Antibody Fv variants against an antitoxin Xre/MbcA/ParS toxin-binding domain-containing protein

The target, an antitoxin Xre/MbcA/ParS toxin-binding domain-containing protein from Gammaproteobacteria, or possibly one domain of it: MTGTFDVRYAKALEHAERVLGGRRVAERWMLTPRLGLEGRRPVDLLGNQEDFELLETFLQRIEYGVYH

The starting Fv: VH: EVQLVQSGAEVKKPGASVKVSCKASGYTFTSYYMHWVRQAPGQGLEWIGYINPSRGYTTYRRKFQGRVTMTADTSTSTVYMELSSLRSEDTAVYYCARLLYSSLSDPVEAYWGQGTLVTVSS VL: DVQVTQSPSSLSASVGDRVTITCRSSQSIESPDVFSELSWYLHKPGKAPQLLIYEVSNRASGVPDRFSGSGSGTDFTLTISSLQPEDFATYYCQQQVGRQYTFGQGTKVEIK

A model of the two together, with the target as the first chain:
């Protein structure tokens, strides 16, 4: 059965794919420490709702700053 | 076997529009982005943009914004690229391409259509 | 838009030669968290382009060991360690930065 982590991963990955322009690029991005996340990997922010919302906000900021 | 089969050559006058089709087979159409790339005579490859066929999301190179429209028909596994307000410098071979990436678990492969010559002349 | 410049534009070489082609991207991208990918393609007239290298240094399936890629930041290199008859072609680097894709202008490798 799909757990809360799996649901968050699917949502974050879909969002990252749209922002970054590809599934493989997004998957690698999710696994790589990010300066904007204080050196944390995006996948490590999927364990609770507060961190997940931080990740989603970070993706929104990247999307706005890169493409606007 | 992955195949990308494009529509035939077109001759157009300046100011007209052209719509090129690319029919995909041999893979799950909605799992991969479709890119369009052109090559004018004596020139290199020039990226035009892509479409995500599952969501219809598109991204175009800035110089083509406002003149290009990409659409996908999932029922026929076909992508279309329409270029309007044609000029003589739009004369090129136009390729559809499945560039690179599906996921980390999949092989990294690129597939290209056979190309469609579009000639813009008065 | 990101621009990518290859060097040289053309070269003449003999079978067995070591060939080096460089690719330099523009510095228009400033976010350290935007992913950038670089690939190399081989293109012969009348044929579809062929992927050689993806993600800077990974050979695509079926690509011989003589092809290697390297580089970081804005400077990238394709090396052919021992040129073969089938390697005479035009080579393109291709960069992805976020949602934008850009090809270099190409490097034509001709028989000497």
């Amino acid at each position: 059965m799909t757990g809360t982590f799996d649901v968050r991963y699917a949502k974050a990955l879909e969002h990252a794919e749209r922002v970054l322009g590809g599934r493989r690029v997004a998957e690698r991005w999710m696994l790589t420490p990010r300066l904007g996340l204080e050196g944390r990997r995006p996948v490590d922010l999927l364990g609770n709702q507060e961190d997940f919302e931080l990740l989603e906000t970070f993706l929104q900021r990247i999307e706005y700053g890169v493409y606007h | 076997e992955v195949q990308l089969v494009q529509s035939g050559a077109e001759v157009k006058k300046p100011g007209a529009s052209v719509k090129v089709s690319c029919k995909a087979s041999g893979y799950t159409f909605t799992s991969y982005y479709m890119h369009w790339v052109r090559q004018a005579p004596g020139q290199g490859l020039e990226w035009i943009g892509y479409i995500n066929p599952s969501r219809g999301y598109t991204t175009y190179r800035r110089k083509f914004q406002g003149r290009v429209t990409m659409t996908a028909d999932t029922s026929t596994s076909t992508v279309y690229m329409e270029l309007s307000s044609l000029r003589s410098e739009d004369t090129a071979v136009y390729y559809c391409a499945r560039l690179l990436y599906s996921s980390l678990s999949d092989p990294v492969e690129a597939y290209w259509g056979q190309g469609t010559l579009v000639t813009v002349s008065s | 838009d990101v621009q990518v410049t290859q060097s040289p534009s053309s070269l003449s070489a003999s079978v067995g030669d070591r060939v080096t082609i460089t690719c330099r991207s523009s510095q228009s991208i400033e976010s350290p968290d935007v992913f950038s990918e670089l690939s190399w393609y081989l293109h012969k007239p009348g044929k579809a382009p062929q992927l050689l290298i993806y993600e800077v240094s990974n050979r695509a399936s079926g690509v011989p060991d003589r092809f290697s890629g390297s580089g970081s930041g804005t400077d990238f290199t394709l090396t052919i360690s021992s040129l073969q008859p089938e390697d005479f072609a035009t080579y393109y680097c291709q960069q992805q930065v976020g949602r934008q894709y850009t090809f270099g202008q190409g490097t034509k490798v001709e028989i000497k």

Numbering is sequential along each chain, and binder residues are marked VH or VL. All structures and binding changes described here are computed predictions, not measurements.

The site is mostly helical, with loops at target G21–G22 and T32–G36. In the starting model, CDR-H1 and CDR-H2 cover target E14, E17, R18 and the glycine pair, while CDR-H3 lies along target R24, E27 and R28. CDR-L2 pairs with target R24 and R28, CDR-L1 reaches the longer loop, and CDR-L3 meets the backbone around target L20 as well as Y67. Each mutant is built on the best design so far, called the parent, and compared with it.

(1) The likely effect of VH Y101E is that predicted binding gets stronger. The CDR-H3 tyrosine only grazes target R24, and the glutamate lies lightly along target G21 to R24. Next door, VH S102 gains a main-chain hydrogen bond with the backbone of target R24, suggesting that removal of the bulky ring lets the loop settle. This mutant becomes the parent.

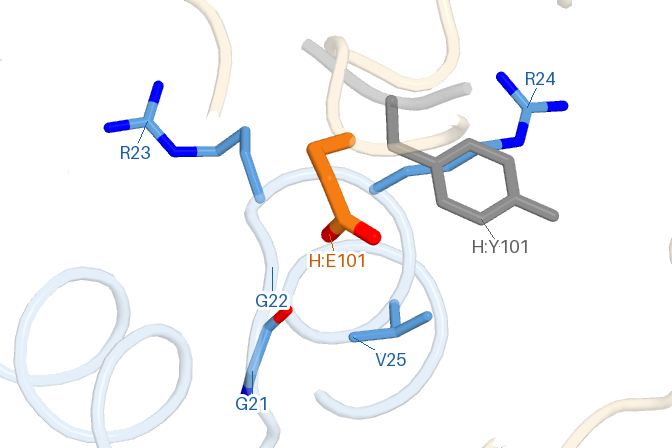
VH Y101E, with the old side chain in gray, the new one in orange and target G21 to V25 in blue. In every panel, a dashed line is a polar contact in that particular model; some don't hold up in repeat predictions, and the text doesn't count them.

(2) VL D33T is predicted to leave the hold on the target looser. In CDR-L1, the aspartate rests against target R34, L35 and F58 and hydrogen-bonds to the backbone of L35 and G36. Threonine only brushes target I62 and V66, and VL P32 loses its backbone bond to target R34. A branched, neutral side chain probably suits this loop less well than a carboxylate. The parent is kept.

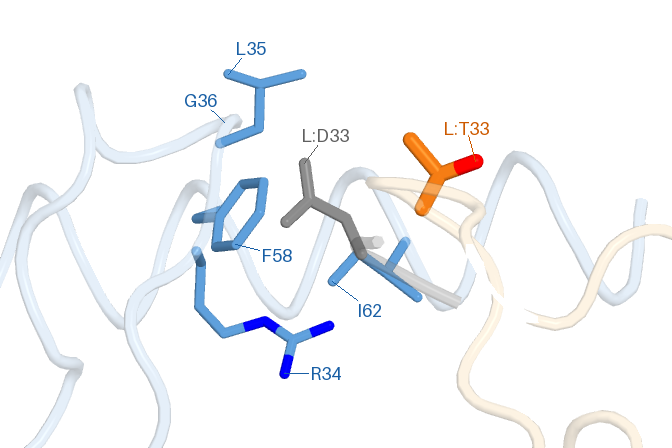
VL D33T with target R34, L35, G36, F58 and I62.

(3) The modelled grip of the VH V108D mutant loosens sharply. The CDR-H3 valine sits against target R24, whereas the mutant cannot be placed reliably on the target, so its contacts are unknown. An acid beside an arginine looks attractive, but this position may need a nonpolar side chain to support the loop. Valine stays.

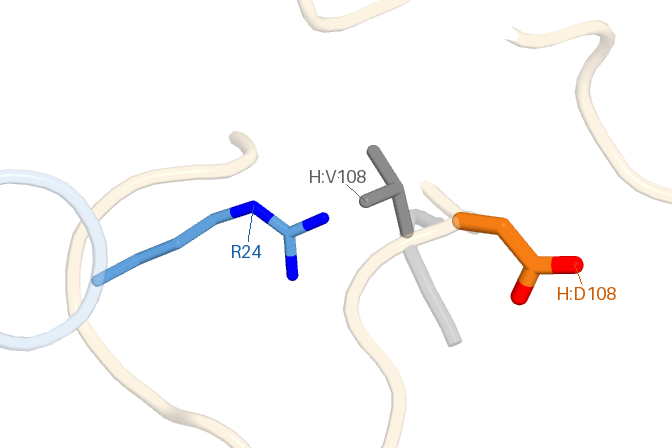
VH V108D with target R24.

(4) When introduced into the parent, VL R99L is expected to impair binding severely. This CDR-L3 arginine forms a salt bridge with target E63, hydrogen-bonds with target R18 and Y67, and lies against target V19, G21 and Y67. The mutant yields no dependable model of the complex. Leucine lacks arginine's reach, charge and side-chain donors, any of which could matter. The replacement is dropped.

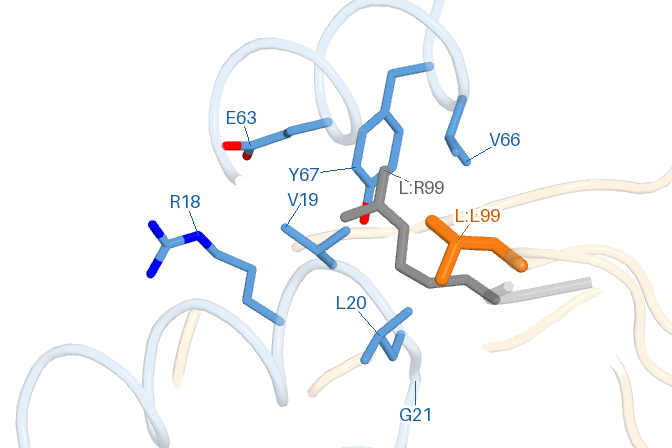
VL R99L with target R18 to G21, E63, V66 and Y67.

(5) Per the model, VL E55Q probably lowers affinity. The CDR-L2 glutamate forms salt bridges with target R24 and R28; glutamine still touches R28 but makes neither bridge. Elsewhere, VH E101 gains a backbone bond with target R23 and VL D33 loses its packing against target L35. Since the amide is nearly the same size as the acid, lost charge is the likely cause. The parent is unchanged.

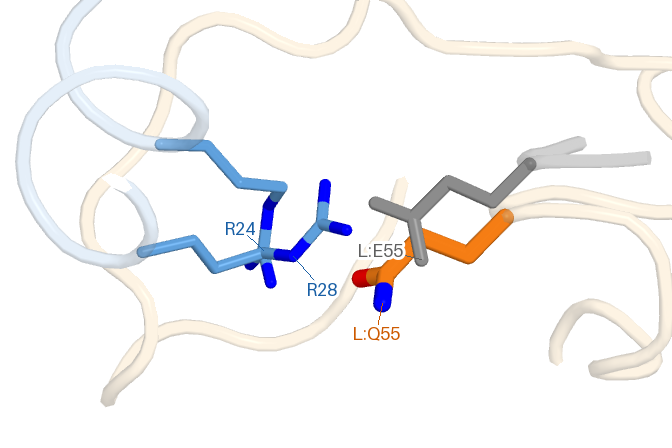
VL E55Q with target R24 and R28.

(6) The predicted effect of VL F35E is stronger binding. Like the phenylalanine, the CDR-L1 glutamate lies against target V25, R28 and W29, and it adds a salt bridge with target R34. Its methylene groups apparently preserve enough packing while its charge complements the basic surroundings. The replacement is carried forward.

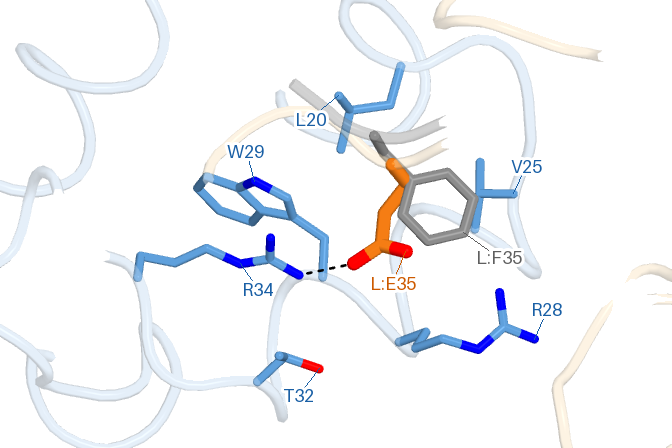
VL F35E with target V25, R28, W29 and R34.

(7) VL R99F leaves the computed hold looser than the parent's. Phenylalanine retains the packing and backbone hydrogen bond with target Y67, but gives up target V19, G21 and the salt bridge to E63. Removing a positive charge from the vicinity of target R18 seems not to repay those losses. Arginine stays.

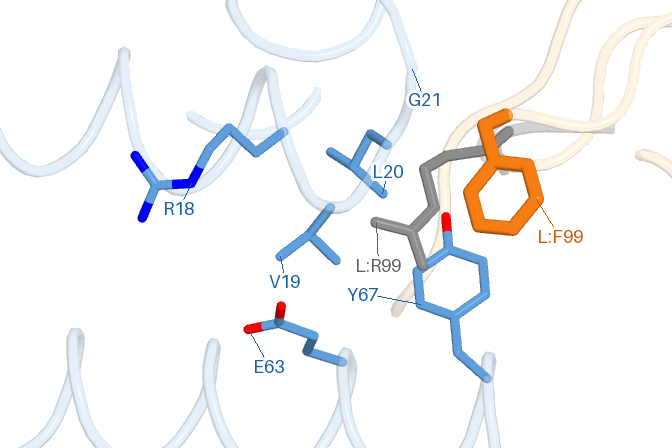
VL R99F with target R18 to G21, E63 and Y67.

(8) With VL V34I and VL V97Y together, the predicted grip tightens. In CDR-L1, isoleucine fits against target L20 and V66, which valine only skims. In CDR-L3, tyrosine just reaches target V66 from a position that had no persistent contact. VH Y50, VL E35 and VL Q96 also gain packing against target G21, R34 and V25, respectively. Better filling of the nonpolar patch is plausible, although neither replacement can be credited alone. Both enter the parent.

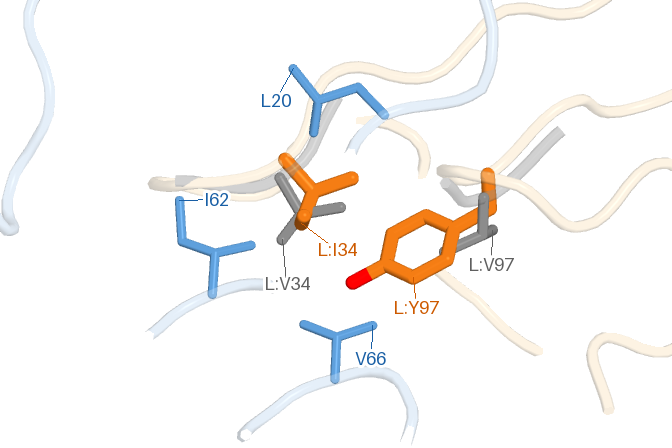
VL V34I and VL V97Y with target L20, I62 and V66.

(9) Introduced together, VL I34L and VL E35W are predicted to impair binding. Leucine keeps target L20 and V66, adding I62 and a backbone bond to R34. Tryptophan covers target V25, R28, W29 and T32 but forfeits the glutamate's salt bridges with R28 and R34. Nearby, VL D33 loses target G36 and F58. The lost charge pairs may outweigh the added packing, but the two replacements are not tested separately. Neither is kept.

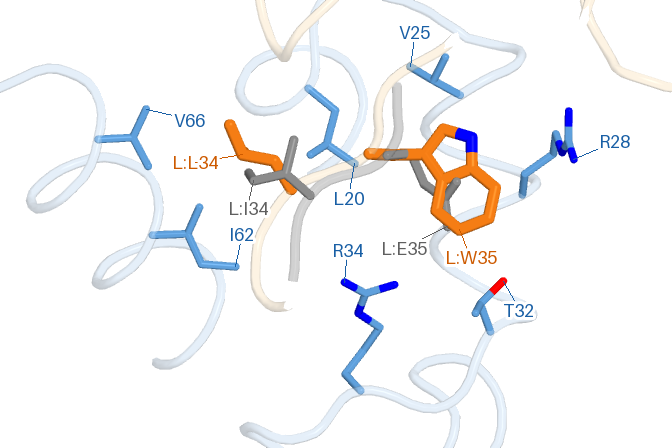
VL I34L and VL E35W with target L20, V25, R28, T32, R34, I62 and V66.

(10) According to the model, VH E101Q probably does not alter affinity. Both side chains rest on target G22. Glutamine adds a hydrogen bond to the backbone of target G21, while VH Y50 loses its contact with that glycine. Negative charge appears dispensable at this CDR-H3 position. The parent retains glutamate.

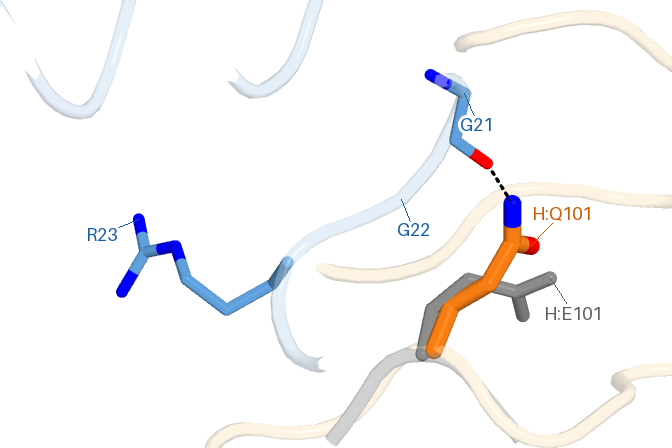
VH E101Q with target G21, G22 and R23.

(11) The expected effect of VH Y57D is that binding gets neither stronger nor weaker. The CDR-H2 tyrosine leans on target R18, which aspartate scarcely reaches. VH R55 comes close to the like charge of target R18, and VH Y33 loses a bond to the backbone of target E17. These contact changes do not explain the level result. Tyrosine stays.

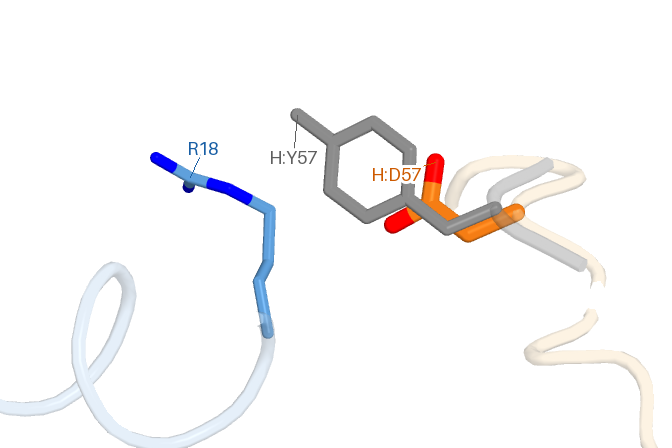
VH Y57D with target R18.

(12) VH S103H with VH L104N leaves the modelled hold looser. In the parent, the serine hydrogen-bonds with target R24 and E27, while the leucine lies across target R24, E27 and R28 and bonds to E27 through its backbone. Neither new residue keeps a lasting contact. This stretch of CDR-H3 seems to fit the helix better as a small polar residue followed by a nonpolar one, though their separate shares are unknown. The pair is dropped.

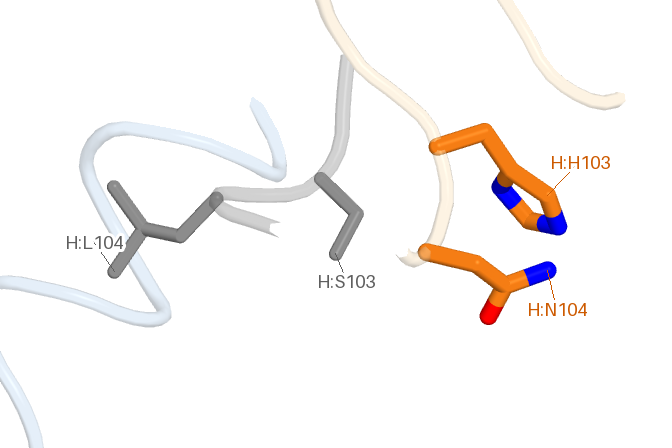
VH S103H and VH L104N, with the parent laid onto the new pose and no target residue near enough to draw.

(13) The predicted grip of the mutant carrying VL Y54R and VL E55R loosens. The framework tyrosine's light touch on target R24 disappears, as do the glutamate's salt bridges with target R24 and R28, and neither new arginine engages the target consistently. VH E101 gains a salt bridge with target R24, but VH S103 loses its bonds to target R24 and E27. Repulsion from the basic helix is a reasonable inference for the pair. The parent stands.

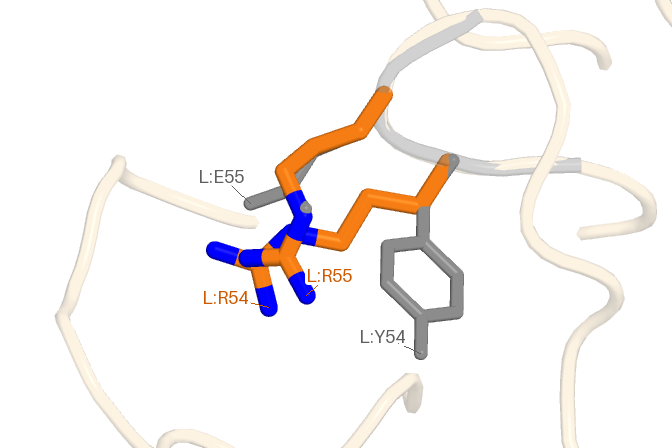
VL Y54R and VL E55R, with the parent laid onto the new pose and no target residue near enough to draw.

(14) Per the model, VH E101S probably leaves affinity unchanged. Serine trades the glutamate's contact with target G22 for a glancing one with R24, and VH Y33 loses its bond to the backbone of target E17. With glutamate, glutamine and serine faring alike, the gain in mutant 1 probably comes from removing tyrosine. Glutamate is retained.

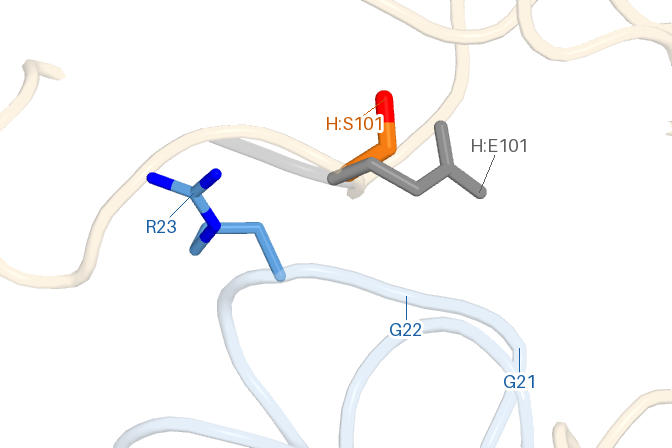
VH E101S with target G21, G22 and R23.

(15) With VL D33E, predicted binding gets neither stronger nor weaker. Glutamate keeps the backbone hydrogen bond to target W29 and meets I62, in place of aspartate's contacts with target G36 and F58. VL P32 loses its bond to target R34, and VL I34 its packing against target V66. That these losses are tolerated suggests that an acid here matters more than its exact contacts. Aspartate stays.

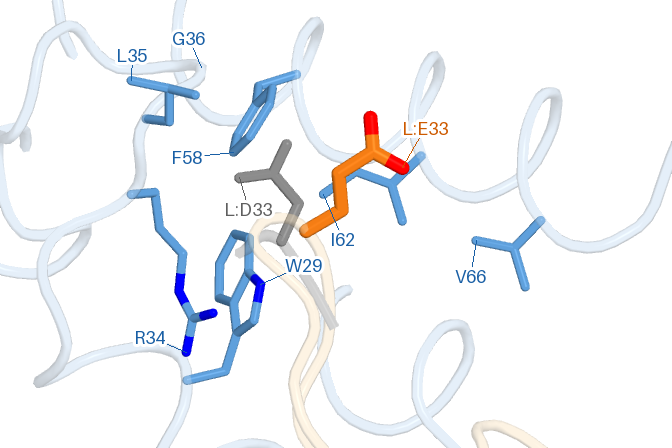
VL D33E with target W29, R34 to G36, F58, I62 and V66.

(16) VL I34F leaves the computed hold tighter. Phenylalanine keeps the isoleucine's contacts with target L20 and V66, extends to I62 and gains a backbone bond to R34. VL D33 adds packing against target L35, although VH Y33, Y50 and S103 lose contacts. Leucine reaches the same target residues in mutant 9, but alongside VL E35W; here the replacement stands alone, and fuller coverage of the nonpolar patch is the likely benefit. This mutant becomes the parent.

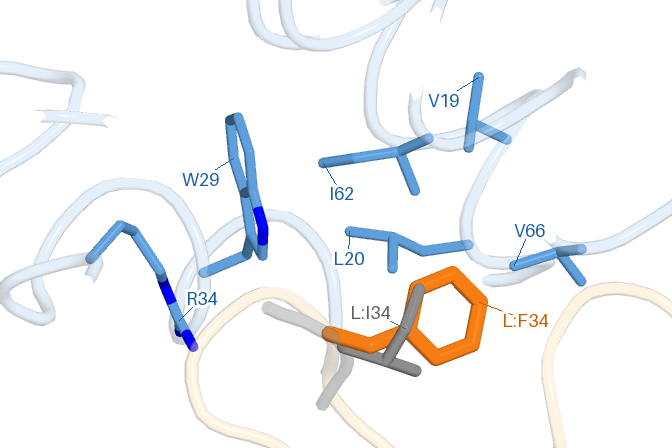
VL I34F with target L20, W29, R34, I62 and V66.

(17) The modelled grip of the VL D33V mutant loosens. Valine keeps the backbone bond to target W29 and touches I62, but loses aspartate's hydrogen bonds to the backbone of target L35 and G36 and its packing against L35 and F58. VL P32 and VL E35 also lose packing against that loop. As with threonine, branching or the missing carboxylate may be responsible. The replacement is dropped.

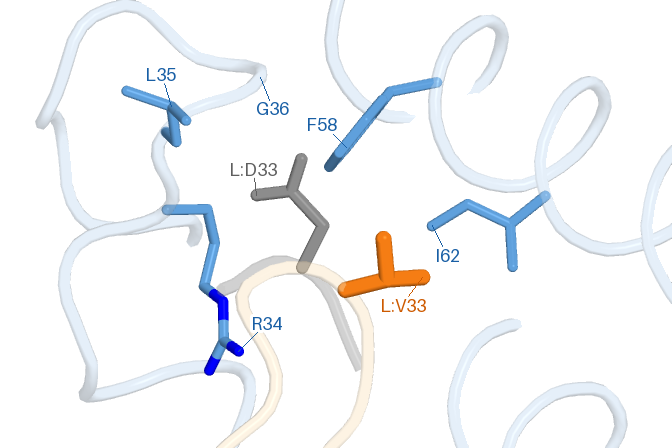
VL D33V with target R34, L35, G36, F58 and I62.

The best design overall is mutant 16, which differs from the start by VH Y101E and VL V34F, F35E and V97Y. Its predicted binding is far stronger than that of the start, and its interface is modelled with confidence.

Final sequence: VH: EVQLVQSGAEVKKPGASVKVSCKASGYTFTSYYMHWVRQAPGQGLEWIGYINPSRGYTTYRRKFQGRVTMTADTSTSTVYMELSSLRSEDTAVYYCARLLESSLSDPVEAYWGQGTLVTVSS VL: DVQVTQSPSSLSASVGDRVTITCRSSQSIESPDFESELSWYLHKPGKAPQLLIYEVSNRASGVPDRFSGSGSGTDFTLTISSLQPEDFATYYCQQQYGRQYTFGQGTKVEIK

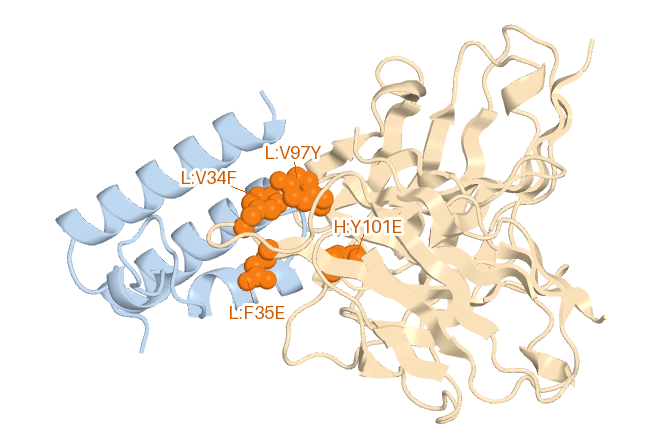
The whole final complex, with the target in pale blue, the binder in pale orange and the side chains that differ from the start as orange spheres.

The predictions favor a binder that meets target R24, R28 and R34 with acids, particularly glutamates at VL 35 and VL 55. They also favor aspartate or glutamate at VL 33, beside the target's R34–G36 loop, and a large hydrophobic side chain such as phenylalanine at VL 34, against target L20, I62 and V66. Arginine is preferred at VL 99, where it pairs with target E63. In CDR-H3, they favor serine and leucine together at VH 103 and 104, and valine at VH 108. VH 101 accepts glutamate, glutamine or serine, and VH 57 accepts tyrosine or aspartate.

The choices to avoid, on these predictions, are tyrosine at VH 101, threonine or valine at VL 33, loss of the acid at VL 35 or VL 55, paired arginines at VL 54 and 55, and leucine or phenylalanine at VL 99. Aspartate at VH 108 is strongly disfavored, so nearness to a target arginine is not by itself a reason to place an acid.